Binder variants against phosphohistidine phosphatase SixA

The target was phosphohistidine phosphatase SixA from Desulfuromonas.

Target sequence: MKLYLMQHGQALSKQDDPERPLSREGVEQIKWTAKAVHRLGLNFDLVICSPKRRAHQTAALVCEKIRYPYSDIRELDVVLPDHEPKELLKHLDRFDGENLLIVGHLPHLSRLTSRLLGRDGDTVRFENGGLLCIELLPEGNLLTSMLTPDQLRLIAGG

Starting binder sequence: SLENLNKEEALKEMKKLVKEAREQEKNGIDQAPTYDKVIIVFRVMKKFYTKEEMEEIIESFGLDPTEIVYELLMISLFFHDDPDK

All structures were modelled, and every effect on binding is a prediction drawn from them rather than a measurement.

1. The first mutant changed the binder's I to M at position 75 and D to L at position 82. Predicted binding was much weaker. In helix 4, I75 had rested against target A60, L61 and E64, while loop residue D82 had formed a salt bridge with target K35. Leucine could not keep that charge pairing, but no reliable complex emerged to show which substitution mattered. The starting design remained the current lead.

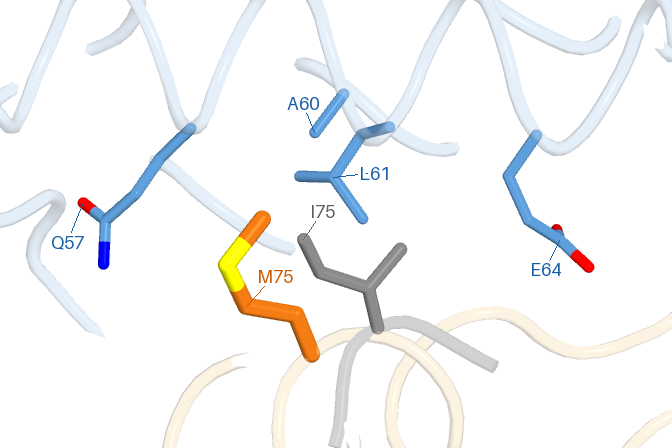
I to M at binder position 75, with the old side chain gray, the new one orange, and target Q57, A60, L61 and E64 blue. Dashes in these pictures mark polar contacts in a single prediction; a bond that most other predictions lack is treated as absent in the text.

2. Changing R to G at position 43 and D to K at position 84 was predicted to destabilize the complex severely. Binder R43, in helix 2, had paired with target E64, and loop residue D84 with target R67. The mutant's placement was uncertain, but glycine may have loosened the helix as well as removing a charge, and lysine may have repelled that target arginine.

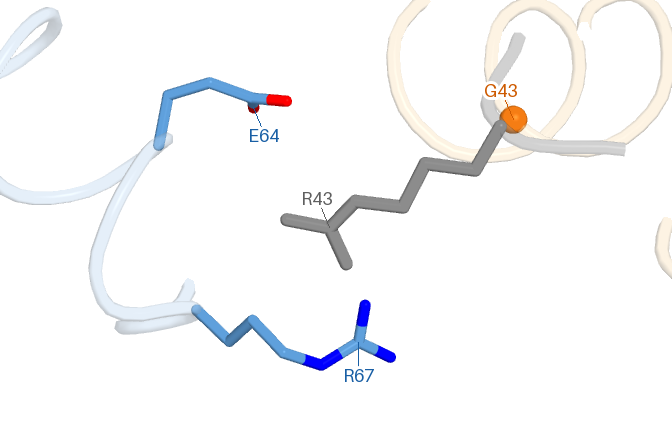
R to G at binder position 43, beside target E64 and R67.

3. With D to F at position 36 and E to H at position 71, the modelled interaction became far weaker. Binder D36 in helix 2 had hydrogen-bonded to target S71 and the backbone of Y70, and binder E71 in helix 4 had formed a salt bridge with target R53. Losing both carboxylates plausibly explained why no convincing binding arrangement remained.

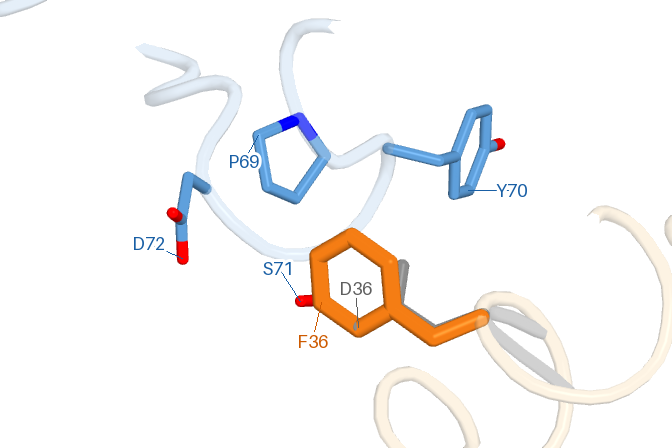
D to F at binder position 36, overlaid on the lead's pose near target P69, Y70, S71 and D72.

4. Substituting I to F at position 39 and L to K at position 72 was predicted to impair binding greatly. The original side chains had met target Y70 from helices 2 and 4. Extra bulk and a charge probably suited this nonpolar packing poorly, although the new contacts could not be established.

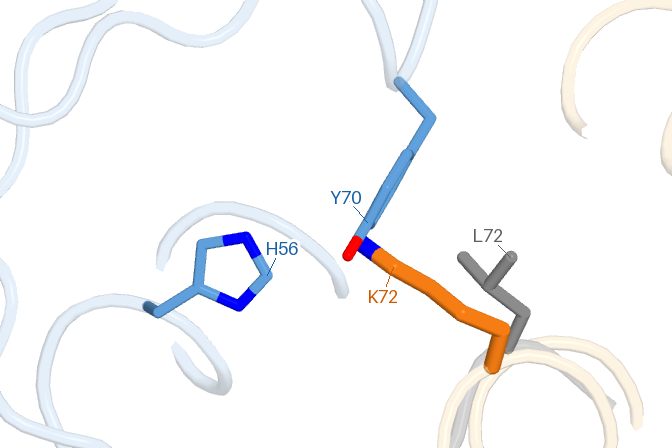
L to K at binder position 72, superimposed on the lead's pose with target H56 and Y70.

5. A mutant with Y to V at position 35 and D to L at position 36 was predicted to bind far more weakly. Binder Y35 in helix 2 had leaned on target Y70, next to the hydrogen bonds from binder D36. No dependable pose was obtained, but valine offered less reach, and a leucine side chain could not make those bonds.

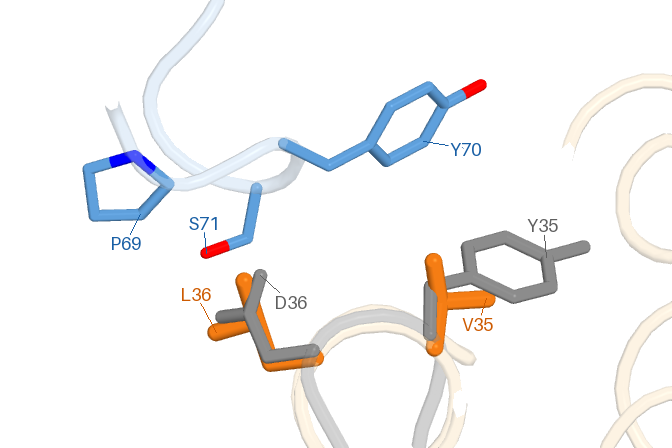
Y to V at binder position 35 and D to L at position 36, placed on the lead's pose beside target P69, Y70 and S71.

6. Next came L to F at position 72 and F to Y at position 78, and predicted binding fell sharply. In helix 4, L72 had contacted target Y70, and F78 had covered target V27 and L61. A larger side chain or an added hydroxyl may have disturbed these hydrophobic contacts, but the model was too uncertain to tell.

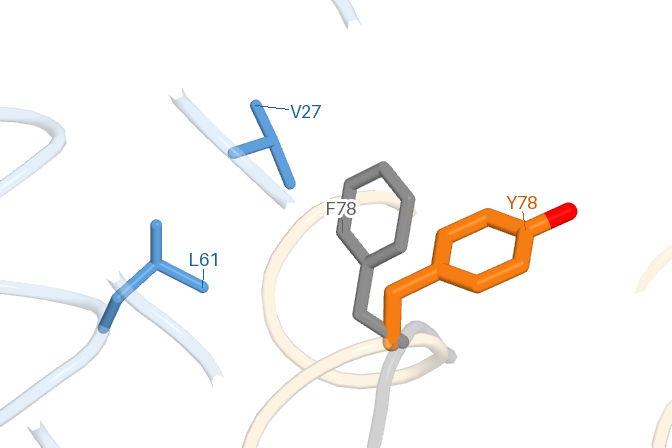
F to Y at binder position 78, overlaid on the lead's pose near target V27 and L61.

7. Combining E to Y at position 71 with F to M at position 78 made the modelled interaction much weaker. The substitutions removed the charge facing target R53 and the ring lying on target V27 and L61. Either loss could have mattered, and the mutant could not be placed reliably. The starting design was still the current lead.

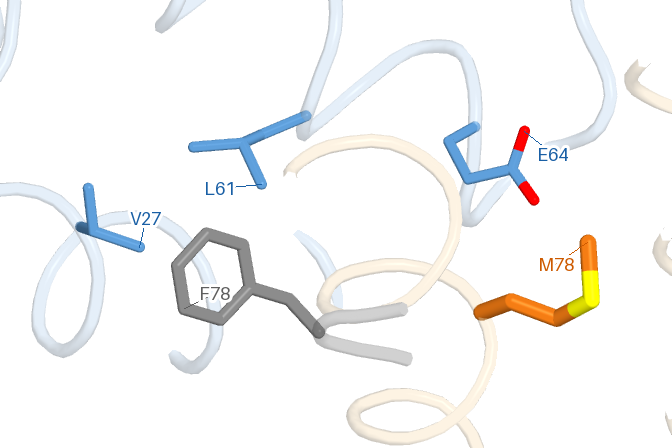
F to M at binder position 78, set on the lead's pose with target V27, L61 and E64.

8. With Y to M at position 35 and E to D at position 71, predicted binding was stronger. Binder M35 preserved the packing against target Y70. Binder D71 kept the salt bridge to target R53 and added a hydrogen bond and packing with target Q57. The shorter acid appeared to fit this polar patch better, though its effect was not isolated. This mutant became the current lead.

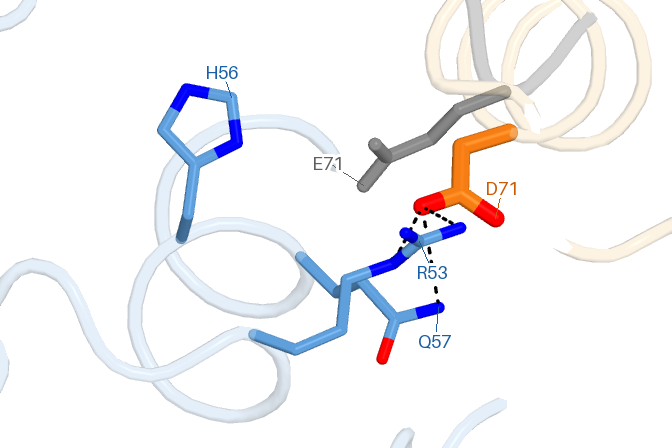
E to D at binder position 71, among target R53, H56 and Q57.

9. Changing S to Q at position 76 and K to N at position 85 left predicted binding about the same. Binder S76 in helix 4 had only grazed target E64, and the terminal K85 had brushed target H38. Both new amides hydrogen-bonded to target E64. However, binder D36 lost its bond to the target Y70 backbone and binder F79 left target K31, perhaps cancelling the gains. Neither substitution was kept.

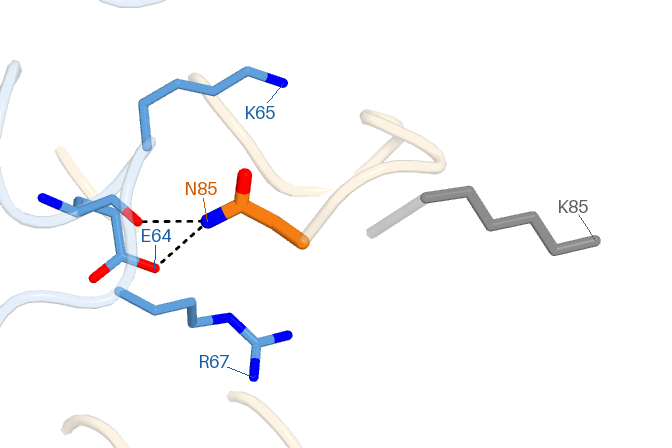
K to N at binder position 85, with the old binder overlaid on the new pose near target E64, K65 and R67.

10. The pairing of L to F at position 72 and F to Y at position 78, now made on the current lead, was predicted to impair binding. Binder F72 made only marginal contact with target Y70, where leucine had packed, and Y78 retained target V27 but lost K31. Although binder A32 gained contact with target Y70, binder F79 lost target E64 and binder D82 lost its salt bridge, by then with target K65. The larger residues may have shifted the interface.

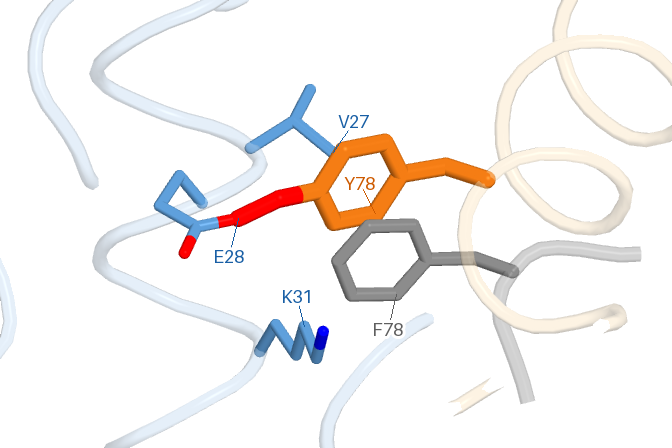
F to Y at binder position 78, alongside target V27, E28 and K31.

11. After D to N at position 30 and D to E at position 84, both in loops, the modelled interaction got weaker. Position 30 had no lasting target contact in either form. Binder D84 had skimmed target H38, whereas E84 formed a salt bridge with target R67. Meanwhile, binder D82 lost its bridge to target K65, a possibly unfavorable exchange. The lead was unchanged.

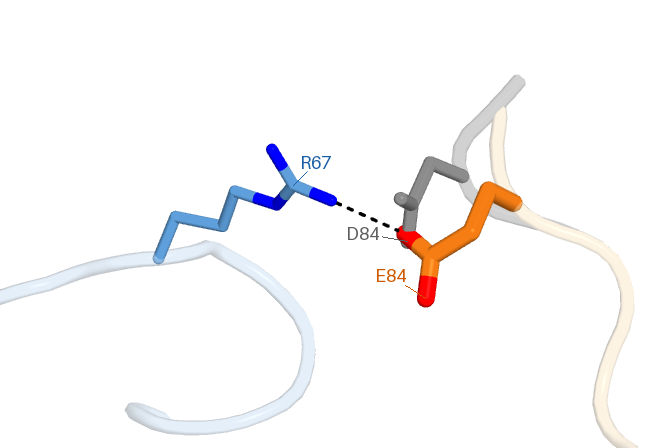
D to E at binder position 84, with target R67.

12. Substituting R to L at position 43 and L to I at position 72 was predicted to destabilize the complex greatly. Binder R43 had paired with target E64 despite lying against the like-charged target R67, and binder L72 had packed against target Y70. Losing the salt bridge or moving the side-chain branch could have been responsible, but there was no trustworthy pose to distinguish them.

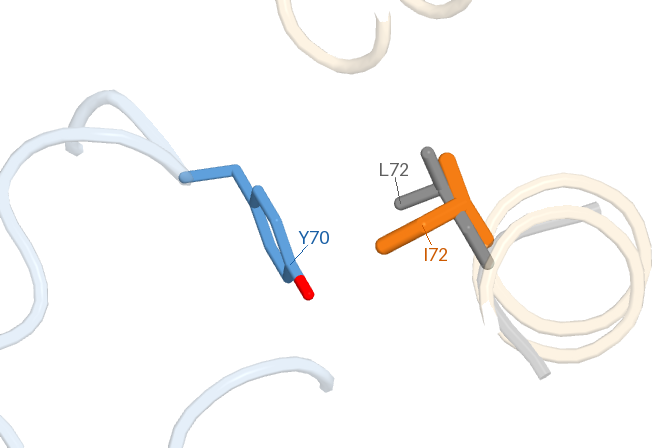
L to I at binder position 72, next to target Y70.

13. The mutant carrying I to R at position 68 and L to V at position 72 was predicted to bind much more tightly. In helix 4, I68 had scarcely reached target Y70. Arginine hydrogen-bonded to target H56 and Y70, lay against that histidine, and formed a salt bridge with target E75. Binder V72 maintained the packing on target Y70 and may have left room for the arginine. Both substitutions entered the current lead.

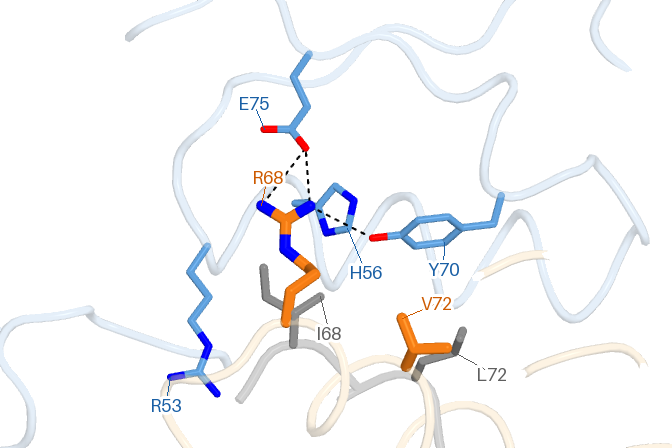
I to R at binder position 68 and L to V at position 72, with target R53, H56, Y70 and E75.

14. With V to L at position 72 and K to E at position 85, predicted binding was weaker. Leucine still contacted target Y70, but binder R68 lost its hydrogen bonds to target H56 and Y70, consistent with crowding by the larger neighbor. Binder E85 also gave up lysine's contact with target H38, and binder F78 lost target K31, so the cause remained ambiguous. Both substitutions were dropped.

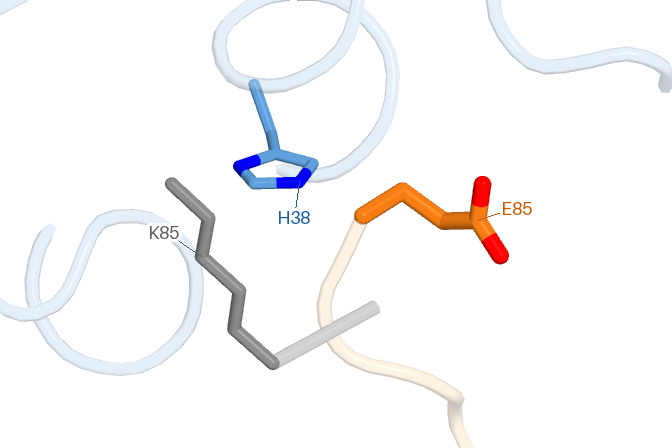
K to E at binder position 85, with the old binder superimposed on the new pose beside target H38.

15. Changing R to Y at position 68 and F to R at position 79 was predicted to impair binding severely. Tyrosine could not reproduce arginine's salt bridge to target E75. Binder F79 in helix 4 had nestled among target K31, L61, E64 and K65, where a positive charge might have been repelled by the lysines. The mutant's own contacts were unresolved.

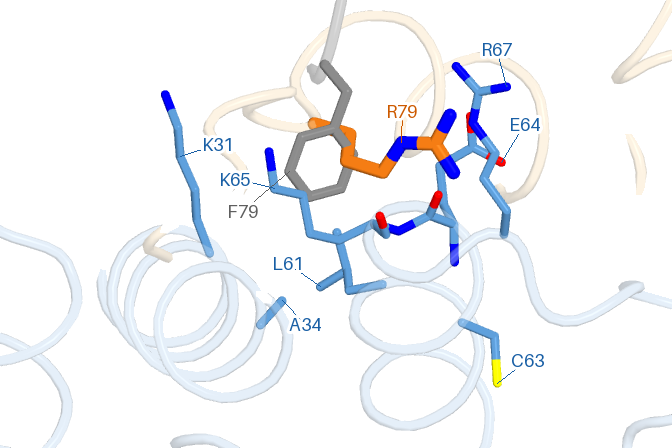
F to R at binder position 79, overlaid on the lead's pose among target K31, A34, L61, C63, E64, K65 and R67.

16. Together, F to V at position 78 and K to N at position 85 were predicted to stabilize the complex. Binder F78 had lain against target V27, E28 and K31, whereas valine met K31 and L61. The binder's terminal residue moved from target H38 to K65. A compact side chain may have seated helix 4 better against target L61, though either substitution could have contributed. This mutant became the current lead.

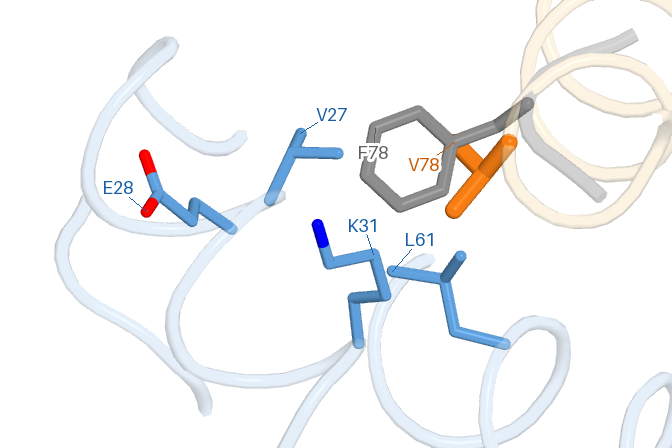
F to V at binder position 78, near target V27, E28, K31 and L61.

17. The loop substitutions P to K at position 65 and N to D at position 85 left the modelled interaction essentially unchanged. Binder K65 kept the backbone hydrogen bond to target R53 and added a salt bridge with target D17, while binder D84 gained one with target R39. Binder D85 largely lost asparagine's packing against target K65. The added charge pairs brought no evident net benefit, and neither substitution was retained.

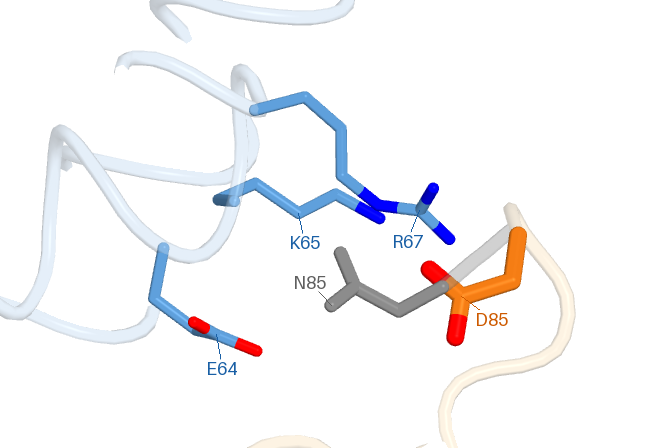
N to D at binder position 85, beside target E64, K65 and R67.

Mutant 16 was the best overall, with far stronger predicted binding than the start. It carried Y to M at position 35, I to R at position 68, E to D at position 71, L to V at position 72, F to V at position 78 and K to N at position 85.

Final binder sequence: SLENLNKEEALKEMKKLVKEAREQEKNGIDQAPTMDKVIIVFRVMKKFYTKEEMEEIIESFGLDPTERVYDVLMISLVFHDDPDN

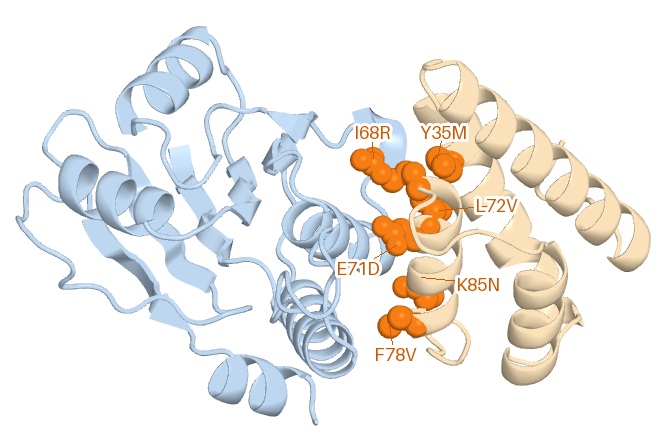
The whole final complex, with the target pale blue, the binder pale orange and side chains that differ from the start as orange spheres.

The predictions favored nonpolar packing at two places on the target. Binder M35, I39 and V72 gathered around target Y70, while binder I75, V78 and F79 covered target L61 and its neighbors. Small hydrophobic side chains fared best at positions 72 and 78. Polar contacts framed this packing: a long, positive R68 reached target H56, Y70 and E75, and a short, acidic D71 met target R53 and Q57. Binder D36 bonded to the backbone of target Y70 and S71, binder R43 paired with target E64, and binder D82 and N85 met target K65.

The predictions argued against removing the charges at binder positions 36, 43, 68, 71 and 82, putting bulky residues at 39 or 72, or introducing positive charge at 72 or 79. Extra salt bridges from the binder's loops came with no predicted gain. Because every mutant carried two substitutions, these preferences were better supported as combinations than as rules for single positions.